Reading a minibinder interface through its mutants

An arginine rises from one strand of the target site, a positive charge amid exposed phenylalanines and acidic side chains. The target is V-set domain-containing T-cell activation inhibitor 1-like isoform X1, from Ovalentaria incertae sedis, and the binder is an 82-residue, three-helix miniprotein. All structures and binding effects described here are computed, and none is measured.

Target sequence: MEHLDRVWLLLLCSLNSVVCQLHVEGHVNEEVVLPCVYTEGDSSSNVFWRDKDNLFVLDIIGGVEQTQTQNERFRGRVSSFPAEYHKGNFSITMKDLTMEDSGPYECHIPDDFQRDITLTVNAPRVVPTPPPSPAGGAAVTHPSTWLCSLLLCLCSSAV

Starting binder: MSEYFRRPIERFKRAFEKEGLSKEEKEKVLEQYLKNAELRRGNLIQILKAAKAKGNTKKAEKIAKMLEDLEEAVEIVKKIAQ

Predicted starting complex, target first:
């Protein structure tokens, strides 16, 4: 039997965890990146993104996004980075977030690689629609959101 | 069978065997799994046809194996739902 109580102590906070869990936070009406980087992957990889209900978020097949099978919930809101596939970067962006988007997401390369991400979508930011001091807000392209997504994956034991 | 096929089976089983479900609710859980499986089959068949048209026998064999795994998963789910 798994030691579920001991798992909390070791997996949620530990660099010794058996499972690398990524946590991404966003806000309603904003955009986030769900990271999936597999350095042994390339443009020939077949990548399947699924949500908590096994809905089709995005398929990447032989370097081509497959929007025809994408669930209607995600149409127009999800895209990936085709120029990055050769490096094994199969991350996706999801824009126009709603509270319903919260939950686990999975990036699959069957028989090869799997990445689990938990997305938490919070209520809209308190700051007015434009930042109250938009000091070059257009020049600030959400680096913190991008960096937070990348920095949350510090599971060295998965490597 | 990879986690890509195994996880949907586990989610189906958990949902289907949930205490207190009506017959109609169990039928909806099964229908949702089979609908998703059909989408997966269509996707894999498309990839297989493209691989064969390009003469890529290694990719075609890999996709054919994935199709076999999918059909095995569907059989497992149908058995659970009997």
């Amino acid at each position: 039997m798994e030691h579920l109580d001991r798992v909390w102590l070791l997996l949620l906070c530990s660099l010794n965890s058996v499972v690398c869990q990524l946590h991404v936070e966003g806000h309603v009406n904003e955009e986030v990146v769900l990271p999936c980087v597999y350095t042994e992957g390339d443009s020939s990889s077949n990548v399947f993104w699924r949500d908590k209900d096994n809905l089709f978020v995005l398929d990447i097949i032989g370097g081509v996004e497959q929007t025809q099978t994408q669930n209607e919930r995600f149409r127009g809101r999800v895209s990936s980075f085709p120029a990055e596939y050769h490096k094994g970067n199969f991350s996706i962006t999801m824009k126009d977030l709603t509270m319903e988007d919260s939950g686990p997401y999975e990036c699959h390369i069957p028989d090869d690689f799997q990445r689990d991400i938990t997305l938490t979508v919070n209520a809209p930011r308190v700051v007015p629609t434009p930042p109250p001091s938009p000091a070059g807000g257009a020049a600030v392209t959400h680096p913190s959101t991008w960096l937070c997504s990348l920095l949350l994956c510090l599971c060295s034991s998965a490597v | 069978m990879s986690e890509y096929f195994r996880r949907p089976i586990e989610r189906f089983k958990r949902a289907f065997e949930k205490e207190g479900l009506s017959k109609e609710e169990k039928e909806k859980v099964l229908e949702q799994y089979l609908k998703n499986a059909e989408l997966r089959r269509g996707n894999l068949i498309q990839i297989l046809k493209a691989a064969k048209a390009k003469g890529n026998t290694k990719k075609a064999e890999k996709i054919a194996k994935m199709l076999e795994d999918l059909e095995e998963a569907v059989e497992i789910v149908k058995k659970i739902a009997q």

In the starting model, binder Tyr4 hydrogen-bonds to that arginine, target Arg50, and lies against target Phe48, His108 and Pro110. Helix 2 covers target Phe56 and Ile61, while helix 3 also meets Phe48 and Pro110. Each mutant is made from the working design, the best so far, and compared with it.

According to the structural model, asparagine in place of Arg7 greatly decreases binding. This helix 1 arginine forms salt bridges with target Glu106 and Asp116, which a short, neutral amide cannot reproduce. The mutant cannot be placed reliably on the target, however, so the cause is uncertain. Arg7 stays.

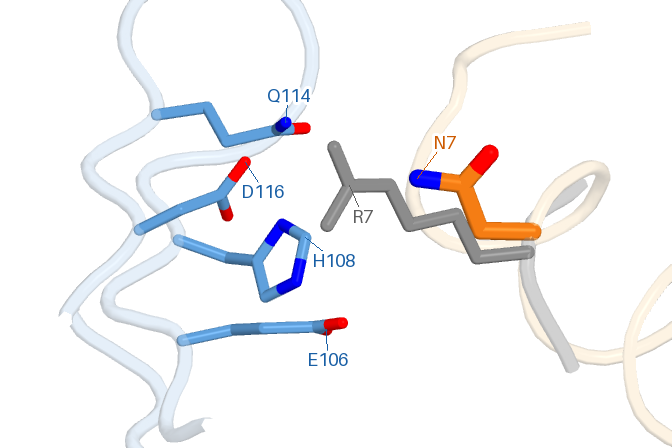
Asparagine (orange) in place of Arg7 (gray), overlaid on the earlier pose, with target Glu106, His108, Gln114 and Asp116 in blue. The close-ups each come from a single predicted structure, whose polar contacts are dashed; the text goes by what most predictions agree on, which may be fewer bonds.

Relative to the working design, leucine in place of Asn43 with phenylalanine in place of Met66 makes the predicted interaction much weaker. Asn43, on helix 2, hydrogen-bonds to target Asp59, and Met66, on helix 3, rests on target Phe48 and Pro110. No dependable complex emerges, and neither change can be blamed alone. Both are dropped.

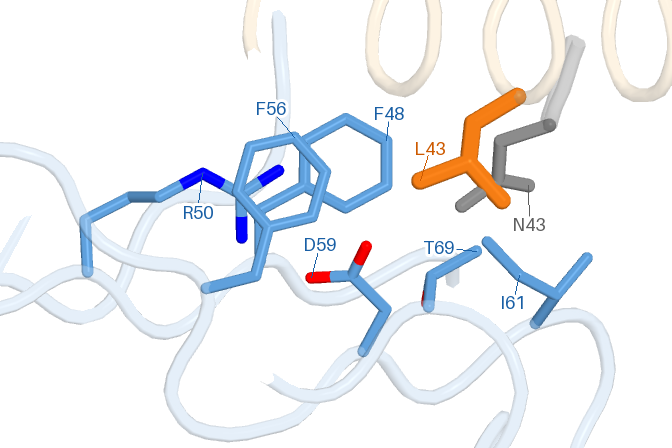
Leucine in place of Asn43, with target Phe56, Asp59, Ile61 and Thr69.

Modelling asparagine in place of Lys59 suggests better binding. The helix 3 lysine only grazes target Ser44, whereas asparagine hydrogen-bonds to target Asn46, plausibly because two amides offer each other matching donors and acceptors. Binder Lys65 also gains a salt bridge to target Asp111. Asn59 joins the working design.

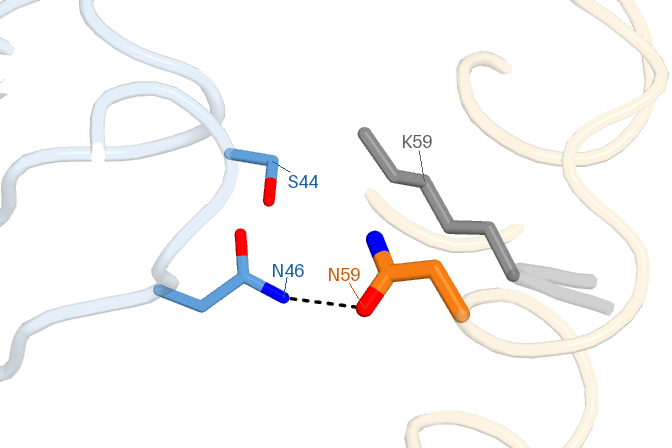
Asparagine in place of Lys59, with target Ser44 and Asn46.

What alanine in place of Leu70 does to predicted binding is weaken it. Neither side chain makes lasting contact with the target, so the contacts offer no explanation, though leucine may help hold helix 3 within the binder's fold. Leu70 remains.

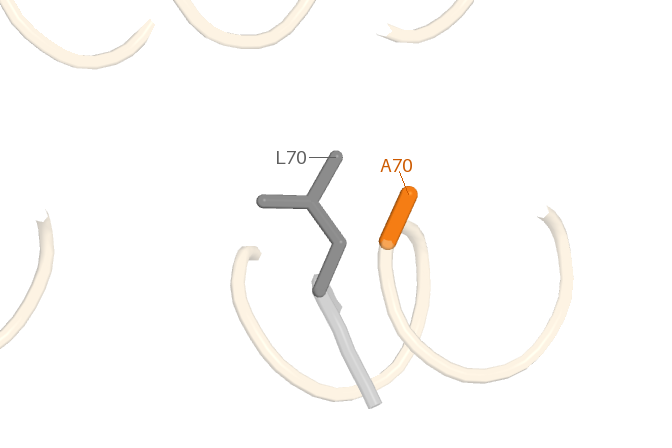
Alanine in place of Leu70, with no target residue near enough to draw.

The binder carrying arginine in place of Pro8 is predicted to fall far below the working design. The helix 1 proline sits against target Asn54, and the mutant has no trustworthy binding position. A long, charged side chain may fit poorly where a compact ring lay, and Pro8 is retained.

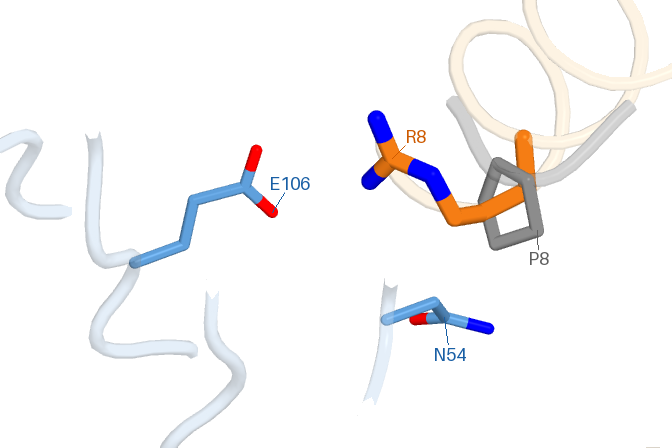
Arginine in place of Pro8, overlaid on the earlier pose beside target Asn54 and Glu106.

According to the model, leucine in place of Asn43, now alone, sharply decreases binding. Asparagine hydrogen-bonds to target Asp59 and touches target Thr69, while the mutant's placement is uncertain. Leucine is similar in size but its side chain cannot donate a hydrogen bond, which suggests that polarity matters here. The change is discarded.

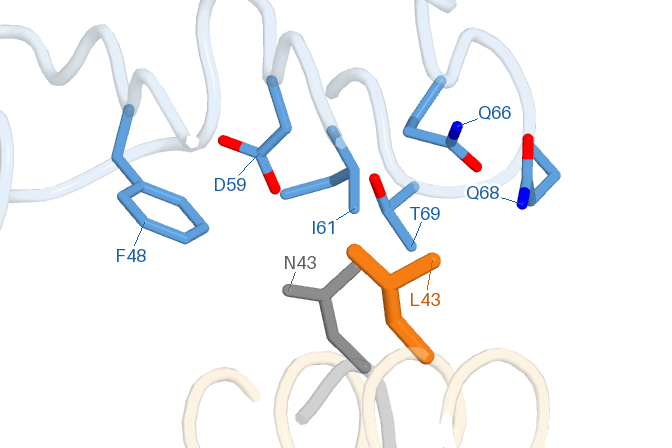
Leucine in place of Asn43, with target Asp59, Ile61, Gln66 and Thr69.

Relative to the working design, alanine in place of Glu3 makes the computed interaction stronger. The helix 1 glutamate leans on target Gln114, while alanine merely brushes that residue and target His108. No new bond explains the gain, although removing a negative charge near an acidic part of the target may help. Ala3 is carried forward.

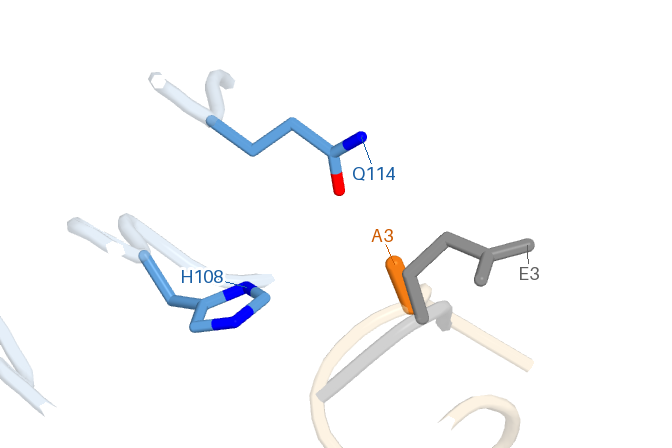
Alanine in place of Glu3, with target His108 and Gln114.

Modelling tyrosine in place of Arg11 with methionine in place of Leu39 suggests far poorer binding. Arg11, on helix 1, pairs with target Glu106, and Leu39, on helix 2, lightly touches target Phe56. Losing the charge pair is a plausible cause, but with two changes and no reliable complex it remains a guess. Neither is kept.

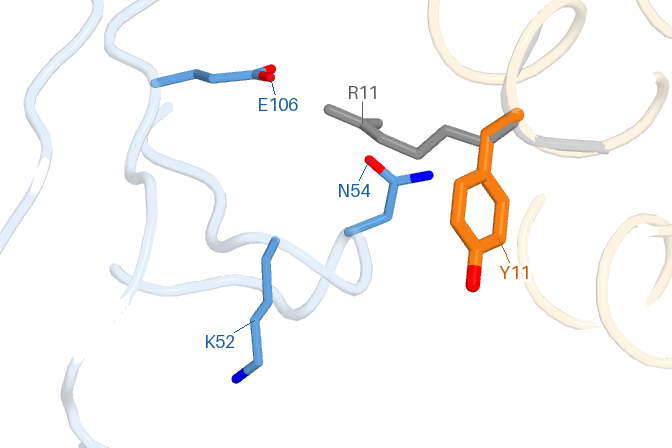
Tyrosine in place of Arg11, overlaid on the earlier pose with target Lys52, Asn54 and Glu106.

The predicted effect of glutamate in place of Arg40 is to strengthen binding. This helix 2 arginine lies on target Phe56 and, in the starting model, sits close to the like charge of target Arg50. Glutamate keeps the contact with the ring and forms a salt bridge to Arg50, apparently turning an awkward neighbor into a partner. Glu40 enters the working design.

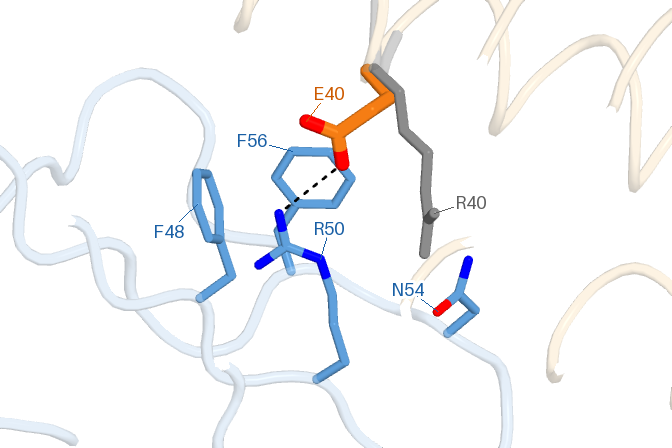
Glutamate in place of Arg40, with target Phe48, Arg50, Asn54 and Phe56.

The mutant with lysine in place of Glu40 underperforms the working design in modelled binding. Lysine still lies on target Phe56 but cannot pair with target Arg50, and a new hydrogen bond from binder Asn36 to target Asn54 seems not to compensate. Glu40 stays.

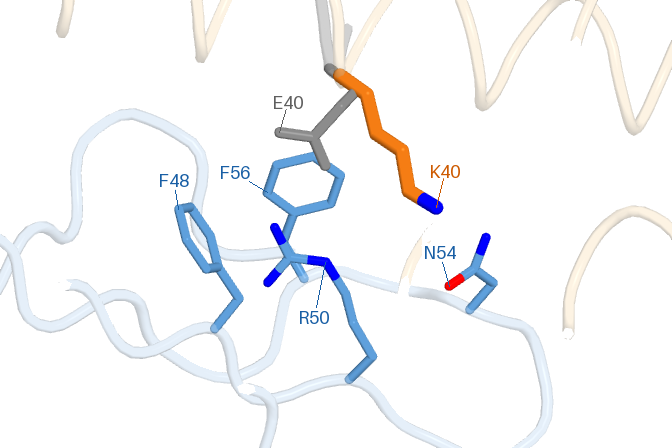
Lysine in place of Glu40, with target Phe48, Arg50, Asn54 and Phe56.

According to the structural model, arginine in place of Pro8 with glutamate in place of Lys49 greatly decreases binding. Pro8 now just skims target Asn54, and Lys49, on helix 2, has no persistent target contact. The mutant's pose is unresolved, but Arg8 has already done poorly alone and could account for the result. Both changes are set aside.

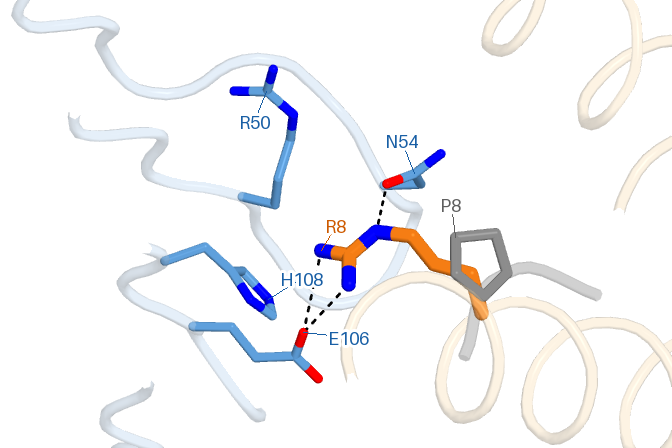
Arginine in place of Pro8, with target Arg50, Asn54, Glu106 and His108.

Compared with the working design, arginine in place of Pro8 with leucine in place of Asn43 makes the predicted interaction much weaker. The pair removes the proline beside target Asn54 and the amide that bonds to target Asp59 while touching target Phe56 and Thr69. No convincing pose results, and neither change appears to rescue the other, so both are dropped.

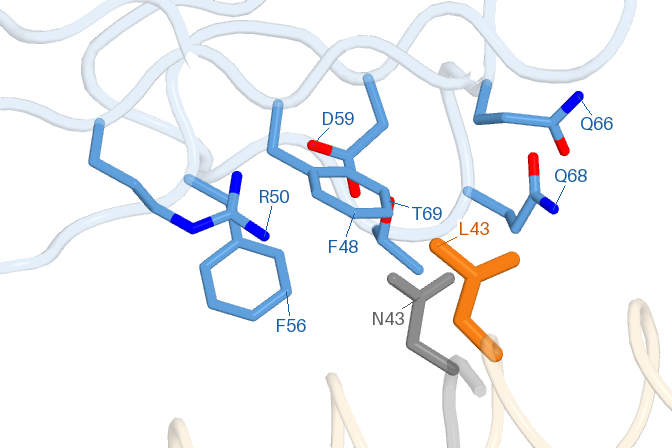
Leucine in place of Asn43, with target Phe48, Phe56, Asp59 and Thr69.

Modelling leucine in place of Asn43 by itself in the current working design suggests far poorer binding. This time there is a pose to inspect: leucine presses against target Asp59 without the hydrogen bond, probably shielding a carboxylate from water while offering it no partner. Binder Ser2 also loses contact with target Pro110, as does binder Leu44 with target Phe48. Asn43 remains.

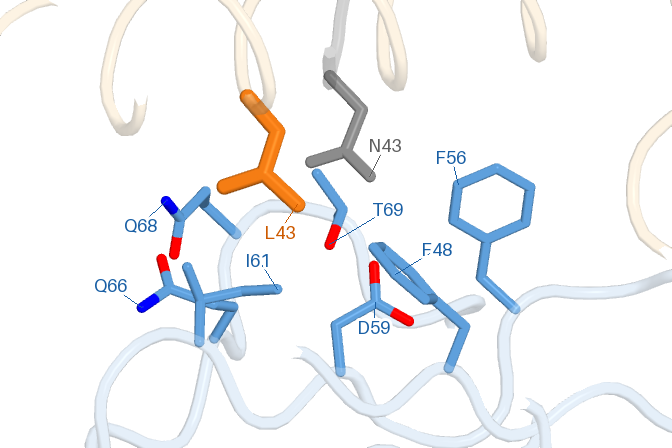
Leucine in place of Asn43, with target Phe56, Asp59, Gln68 and Thr69.

What lysine in place of Arg7 and arginine in place of Gln46 together do to computed binding is strengthen it. Lysine preserves the salt bridges to target Glu106 and Asp116. On helix 2, where glutamine has no regular partner, the longer arginine hydrogen-bonds to target Gln66 and lies along target Gln68. These added contacts could explain the gain, but neither change is tested alone. Both are adopted.

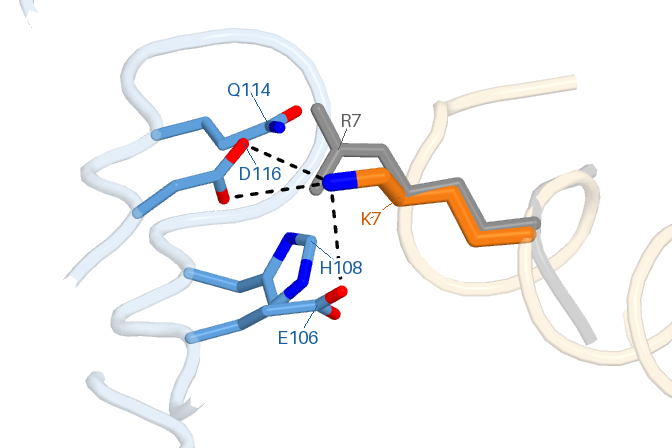
Lysine in place of Arg7, with target Glu106, His108, Gln114 and Asp116.

The binder carrying aspartate in place of Glu40 is expected to bind far less well than the working design. Aspartate still touches target Phe56, but the salt bridge to target Arg50 disappears, as does the one between binder Lys65 and target Asp111. The charge is unchanged, so a side chain one carbon shorter probably lacks the reach. Glu40 is kept.

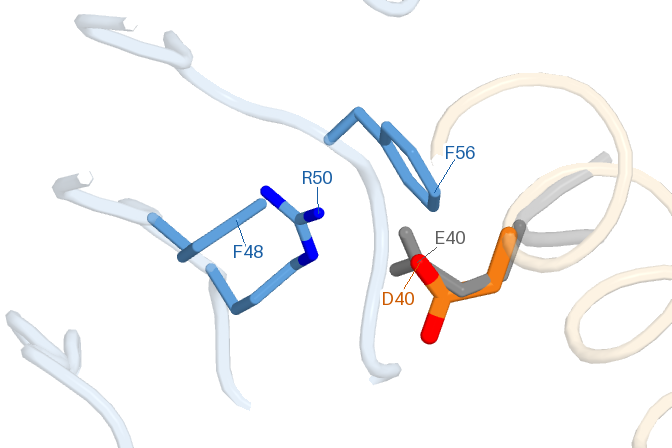
Aspartate in place of Glu40, with target Phe48, Arg50 and Phe56.

According to the model, threonine in place of Lys7 leaves binding about the same. Threonine gives up both salt bridges and scarcely reaches target Glu106, but binder Arg11 gains contact with target Lys52 and a hydrogen bond to target Asn54, which may compensate. Lost charge alone is therefore an incomplete explanation for the earlier asparagine result. With no clear gain, Lys7 stays.

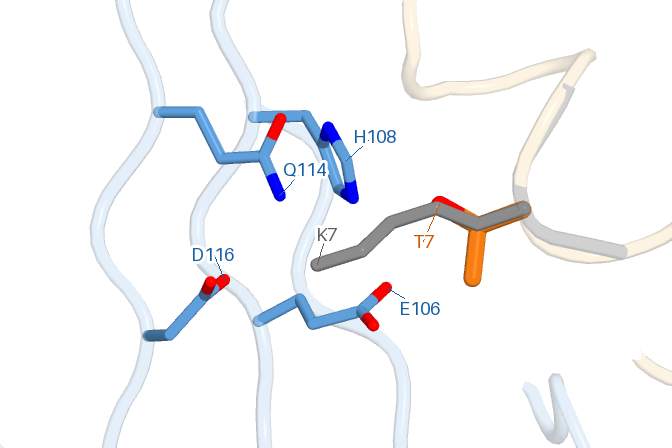
Threonine in place of Lys7, with target Glu106, His108, Gln114 and Asp116.

Relative to the working design, tyrosine in place of Arg11 makes the modelled interaction much weaker. The salt bridge to target Glu106 gives way to a glancing touch, and binder Leu39 comes off target Phe56. With this change isolated, it seems that a neutral aromatic ring cannot stand in for the flexible positive side chain. Arg11 is retained.

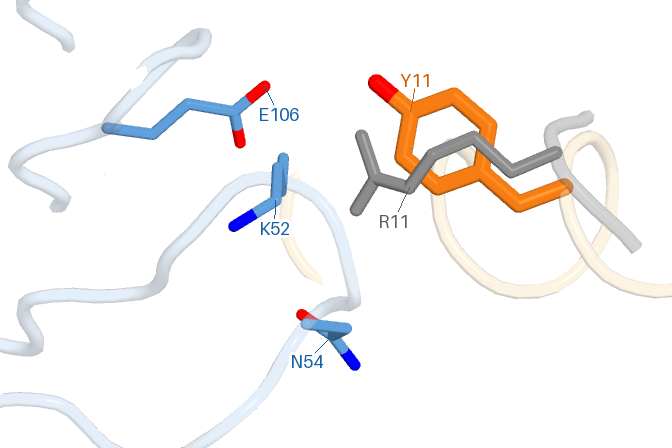
Tyrosine in place of Arg11, with target Lys52, Asn54 and Glu106.

Modelling lysine in place of Asn59, a reversion, suggests poorer binding. Lysine trades the hydrogen bond to target Asn46 for one to the backbone of target Ser44. Contacts shift elsewhere too: binder Ser2 leaves target Pro110 and Asp111, and binder Asn43 exchanges target Phe56 for Ile61. New contacts from binder Arg11 and Asn36 apparently fail to offset the losses, and Asn59 stays.

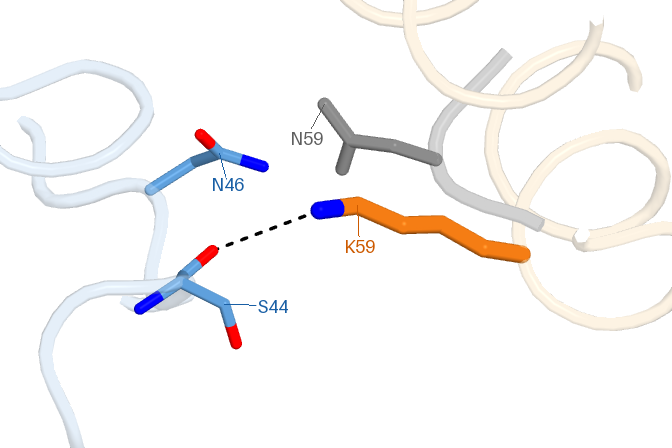
Lysine in place of Asn59, with target Ser44 and Asn46.

The best design overall carries Ala3, Lys7, Glu40, Arg46 and Asn59, and is predicted to bind far better than the starting binder.

Final binder: MSAYFRKPIERFKRAFEKEGLSKEEKEKVLEQYLKNAELERGNLIRILKAAKAKGNTKNAEKIAKMLEDLEEAVEIVKKIAQ

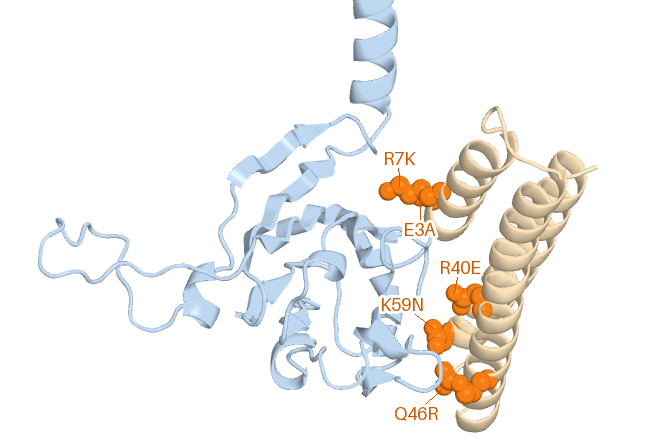
The final complex, with the target pale blue, the binder pale orange and the side chains that differ from the start as orange spheres.

For this target, the predictions favor well-matched polar side chains around a hydrophobic contact surface. Binder Tyr4, Leu44 and Met66 cover target Phe48, binder Leu39 meets target Phe56, and binder Ile47 meets target Ile61, though none of these is tested singly. The clearest preferences are for glutamate at binder position 40 to reach target Arg50, asparagine at 43 to bond with target Asp59, arginine at 11 to pair with target Glu106, and asparagine at 59 facing target Asn46.

Elsewhere on the binder, the predictions favor a small alanine at 3, proline at 8, leucine at 70, and arginine at 46 together with lysine at 7, where threonine is also tolerated. They argue against a positive or shortened side chain at 40, leucine at 43, tyrosine at 11, arginine at 8 and asparagine at 7.